# Substitutions in a minibinder against an alpha fucosidase A-like domain protein

The target is the alpha fucosidase A-like C-terminal domain-containing protein of Spirosoma telluris.

Target sequence: MLLQSQGDAIELLPALPVDLPHGNIKGICARGGFVLNFNWKNDTLDRVEVTSKAGGVCRLQYHNKIIEINTVKGGTYYFDGMLKKV

Starting binder: DKKSSRYFEIDFEFYAKNKKELKKQMDKPIEIMKEYLKNKLSEEKAKKVIEFIKNIFSIIYQSFSSEYNDKDSPYIIDFRFIFELN

Here is the predicted structure of the unmutated complex.
Amino acid sequence: MLLQSQGDAIELLPALPVDLPHGNIKGICARGGFVLNFNWKNDTLDRVEVTSKAGGVCRLQYHNKIIEINTVKGGTYYFDGMLKKV
Amino acid sequence: DKKSSRYFEIDFEFYAKNKKELKKQMDKPIEIMKEYLKNKLSEEKAKKVIEFIKNIFSIIYQSFSSEYNDKDSPYIIDFRFIFELN
């Protein structure tokens, strides 16, 4: 096991249970002034929306993938389940 | 009957003036969810769902102080969770 501090990364769906194969979560306030809306289907992340209330760098993590997003105040950013910009 | 047992929607609302109070308020929804899941899932499966929700609450908990930086009050934090049980 490699344990490395990733700083302020927001981890999506850590240990999603198989008993919740589909879901939708809206309004999650995360560190740095980011508001997250996301959903999953068939146990897999489907869509992520990030709204940046304060601007700055947002780091998202899903499984072993980490991305950095340079945001402006009030901006909204959309990603698919592979954390690719849509 | 069987449709309702495989689908649930839970809204959370946290009202807190500081991190200590927020953490106390998070305990009550956890206990309510444990009781709700008691007759829906095996004990082992319910445990996994509860841990998943606790991870989400951890994200909210860690974001709390950044909300004060915007002068907007983080005293009311609304979430809407929609889950489908397997």

All structures here are predicted, and the binding outcomes are computed from their interfaces rather than measured.

1. The first trial makes F8W in the binder's first strand, where F8 has no consistent target contact. Predicted affinity is essentially unchanged, and the starting design remains the parent. W8 also stays clear of the target, so the larger ring probably has nothing to add.

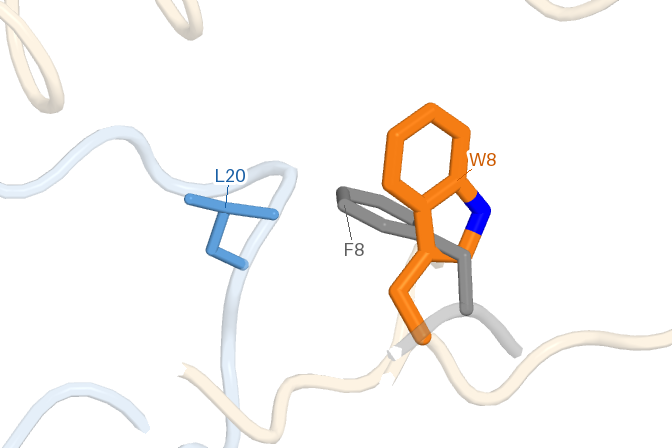
F8W near target L20, with the old side chain gray, the new one orange and target residues blue. Throughout, dashed lines are the polar contacts of just the one model drawn; the description keeps to bonds found in a majority of the models.

2. I59M alters a residue in the binder's second helix that rests against target A30. Computed binding holds level, and I59 stays. Methionine only grazes target E11 and I28, apparently trading one modest contact for others.

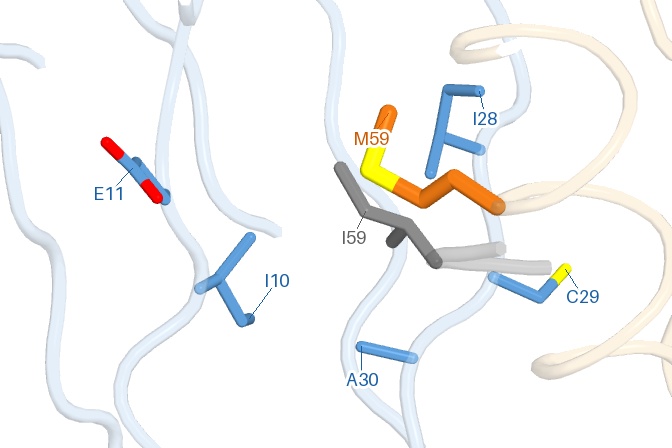
I59M with target I10, E11, I28, C29 and A30.

3. F52H, in the same helix, replaces a ring nestled among target L13, L16, P17, L20 and W40. The modelled interaction gets weaker, and the substitution is dropped. The variant cannot be placed reliably, but a smaller, polar ring is likely a poor match for this hydrophobic patch.

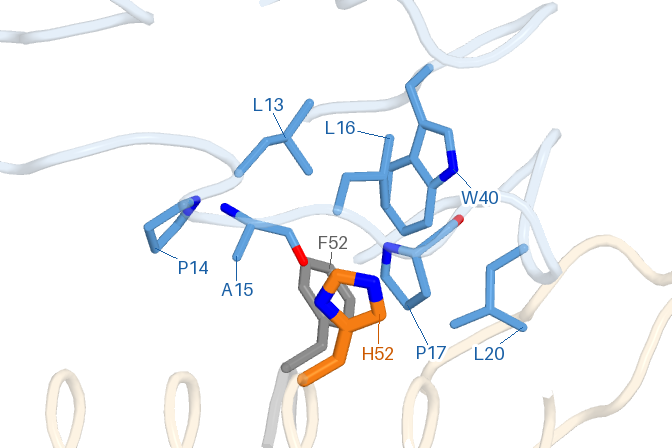
F52H overlaid on the parent's pose, with target L13, L16, P17, L20 and W40.

4. F52L puts an aliphatic side chain at that same patch. Predicted affinity decreases, so F52 is retained. The placement is again uncertain. Taken with histidine, this suggests that the site needs phenylalanine's size and shape as well as its hydrophobicity.

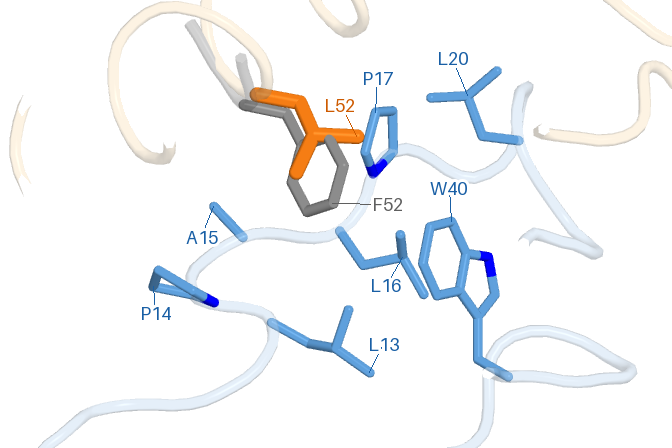
F52L overlaid on the parent's pose, with target L13, L16, P17, L20 and W40.

5. F81Y adds a hydroxyl to a ring in the binder's second strand that contacts target I25. Computed binding goes down, and the parent stands. No dependable binding geometry emerges, though the hydroxyl may be costly to bury in nonpolar surroundings.

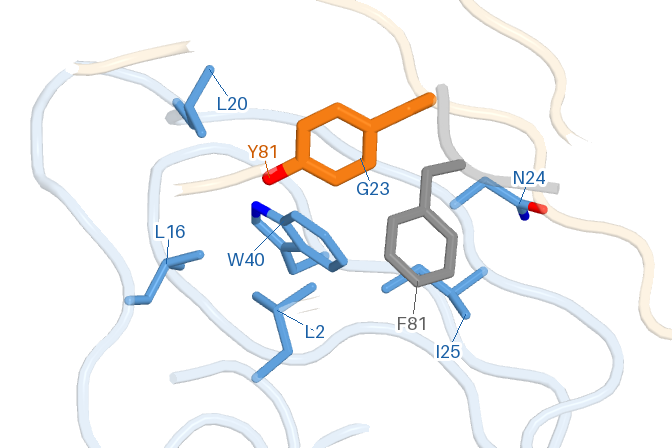
F81Y with target L20, G23, N24, I25 and W40.

6. F79E introduces a charge on the same strand, where F79 lies against target G27. The modelled interaction is about as strong as before, and the substitution is not kept. Glutamate touches target I28 instead, so the aromatic ring appears dispensable.

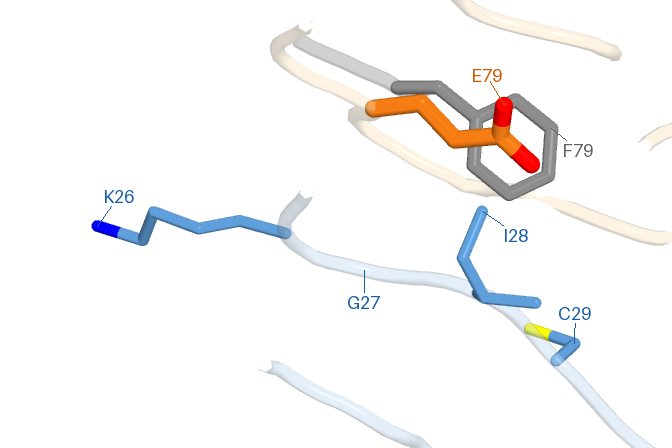
F79E with target K26, G27, I28 and C29.

7. F79L replaces that ring over target G27 with a branched side chain. Predicted affinity increases, and this variant becomes the parent. Leucine reaches both G27 and I28, plausibly fitting the target strand better than phenylalanine while avoiding glutamate's charge.

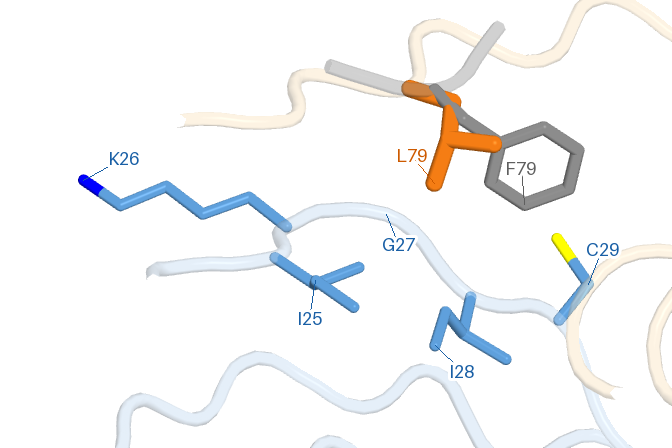
F79L with target I25, K26, G27 and I28.

8. K45W changes a second-helix lysine that lies against target D19 and forms a salt bridge with it. Computed binding goes down, so K45 stays. Tryptophan still touches D19, but the binder adopts a different pose. The lost charge pair may have helped to position the helix.

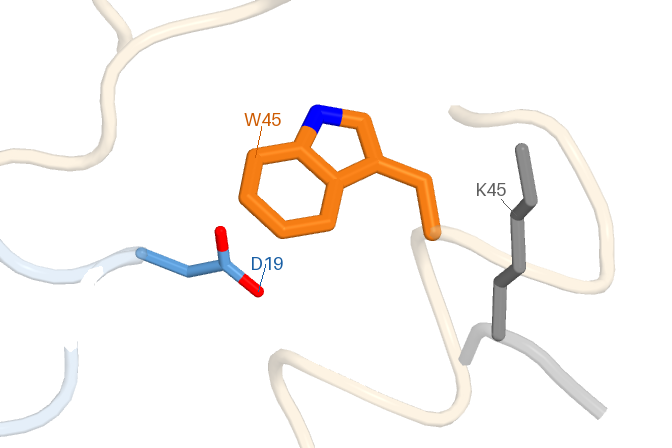
K45W and target D19, with the parent overlaid on the variant's pose.

9. In L79Y, tyrosine replaces the leucine touching target G27 and I28. The modelled interaction gets weaker, and leucine is retained. Y79 meets the same residues, but binder I77 loses contact with target C29. A bulky ring may keep the neighbouring stretch of strand from settling.

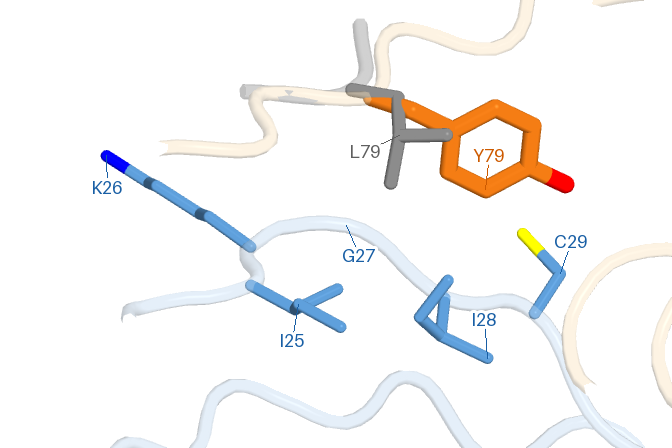
L79Y with target I25, G27, I28 and C29.

10. R80Y/I82D changes second-strand residues whose backbones hydrogen-bond to those of target K26 and N24, respectively. Predicted affinity increases sharply, making this the new parent. Both backbone bonds persist, Y80 also leans against K26, and binder I59 gains contact with target I10. Removing a positive charge and adding a negative one near K26 may help, but the substitutions' separate contributions are unknown.

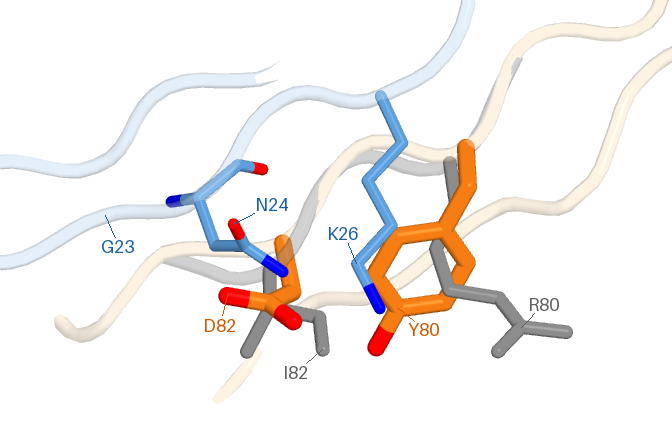
R80Y/I82D with target G23, N24 and K26.

11. I56E places a carboxylate in the second helix, where I56 contacts target I25 and I28. Computed binding goes down steeply, and the variant is discarded. The binder takes up another pose, with E56 touching target M1 and L2 and hydrogen-bonding to their backbone. The original hydrophobic site probably cannot accommodate a buried charge.

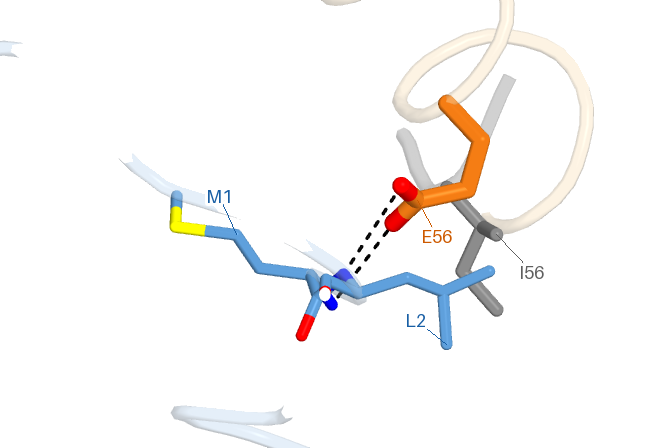
I56E and target M1 and L2, with the parent overlaid on the variant's pose.

12. D78R reverses the charge of a second-strand residue that only brushes target K26 and G27. The modelled interaction gets stronger, and the substitution joins the parent. The pose shifts: R78 lies against K26 and takes over the backbone bond to it. Y80 leaves K26, and D82 loses its backbone bond to target N24. Binder I56, Y75 and L79 gain contacts with target F38, C29 and I25, respectively. The strand seems to slide by two residues, and the improved packing may outweigh the like charges of R78 and K26.

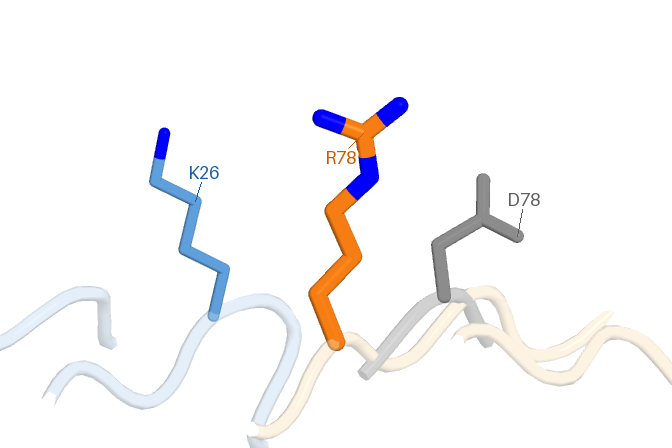
D78R and target K26, with the parent overlaid on the variant's pose.

13. E67D shortens a binder loop residue that has no persistent target contact. Computed binding goes up, and D67 is carried forward. Aspartate does not engage the target either, and binder V49 loses contact with target L20. The contacts do not explain the gain.

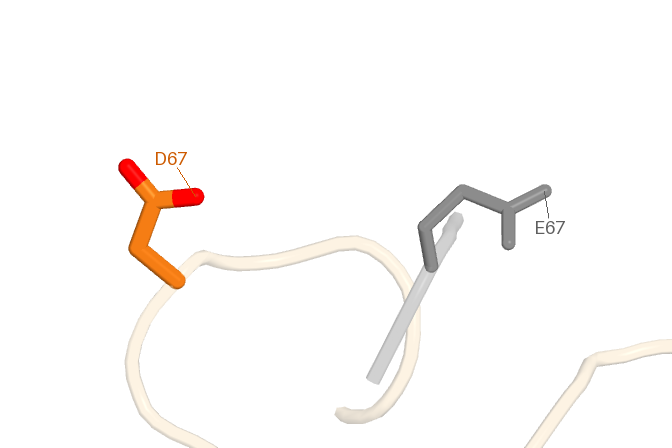
E67D with the parent overlaid on the variant's pose and no target residue near enough to draw.

14. I60V trims a second-helix side chain that sits against target I28. Predicted affinity decreases, so I60 remains. Valine still reaches I28, and binder V49 regains target L20. However, binder Y80 and D82 lose their packing against target N24 and H22, respectively, and binder E84 loses a hydrogen bond to H22. The smaller side chain may subtly change how the binder sits, loosening the strand.

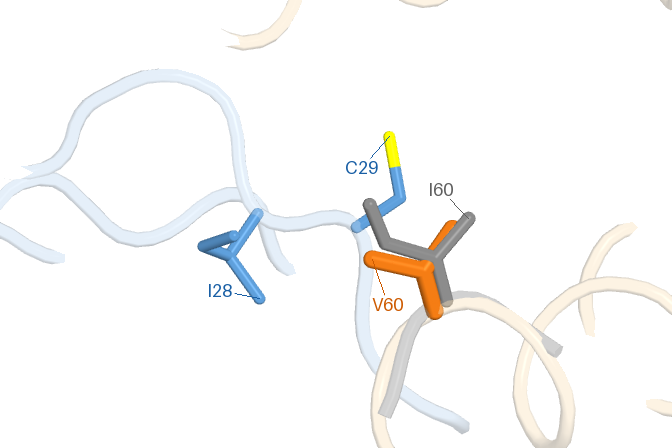
I60V with target I28 and C29.

15. K48R exchanges one basic residue for another in the second helix, where K48 lightly touches target P17. The modelled interaction gets much weaker, and the parent is kept. R48 forms a salt bridge with target D19 while binder K45 loses its own. The pose shifts, separating binder I56 from target F38 and binder I59 from target I10. Competition for D19 may pull the helix off its hydrophobic contacts.

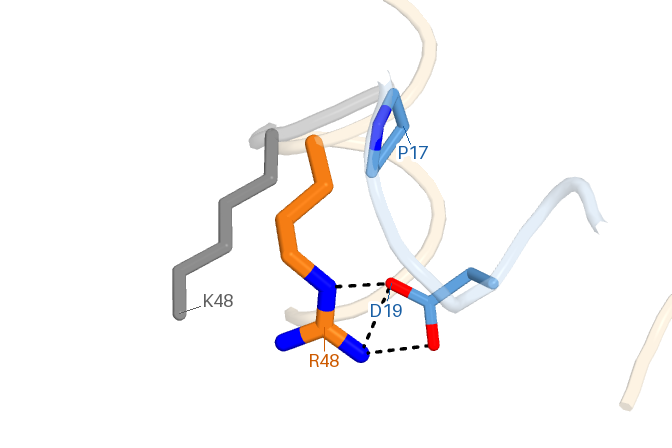
K48R with target P17 and D19.

16. L41A truncates a binder loop residue that rests on target D19. Computed binding goes down markedly, and the substitution is rejected. Alanine makes no lasting target contact, and the pose shifts. Binder I56 loses target F38, and binder I59 loses target I10 and I28, suggesting that leucine helps to seat the whole helix.

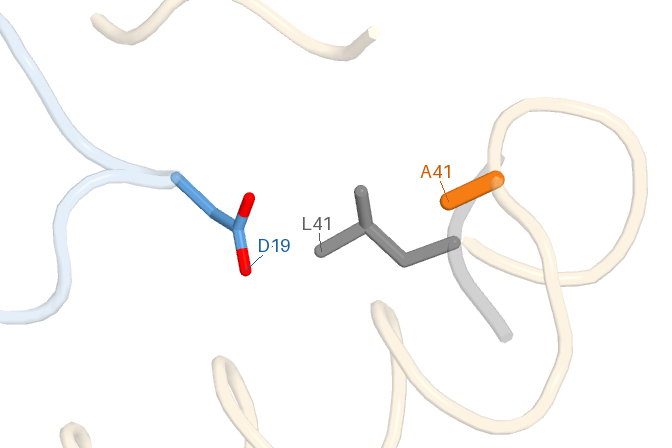
L41A with target D19.

The best design comes from trial 13 and carries E67D/D78R/F79L/R80Y/I82D. Its predicted affinity is far higher than that of the starting design, and its interface is modelled with confidence.

Final binder: DKKSSRYFEIDFEFYAKNKKELKKQMDKPIEIMKEYLKNKLSEEKAKKVIEFIKNIFSIIYQSFSSDYNDKDSPYIIRLYFDFELN

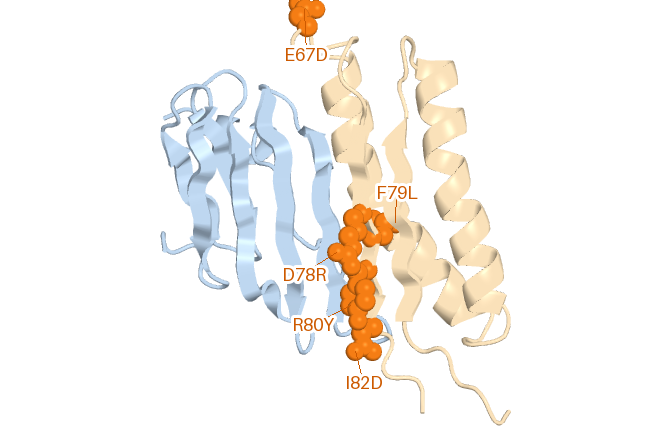
The final complex, with the target pale blue, the binder pale orange and the substituted side chains as orange spheres.

For this target, the predictions favor a hydrophobic helix face beside a paired strand. On the binder's helix, they favor phenylalanine at 52 for the patch formed by target L13, L16, P17, L20 and W40. Isoleucines at 56 and 60 cover target I28, with I56 also reaching I25 and F38, while position 59 tolerates isoleucine or methionine. Binder L41 and K45 supply packing and a salt bridge at target D19.

Along the binder's strand, R78, Y80 and D82 pair through their backbones with target K26, N24 and H22, respectively. Between them, the predictions favor leucine at 79 against target I25 and phenylalanine at 81 against target L20, I25 and W40. Aspartate is preferred at binder position 67, for unclear reasons. The changes to avoid in the binder are smaller side chains at 41, 52 or 60, a negative charge at 56, tyrosine at 79 or 81, tryptophan at 45, and an arginine at 48 that can compete for target D19.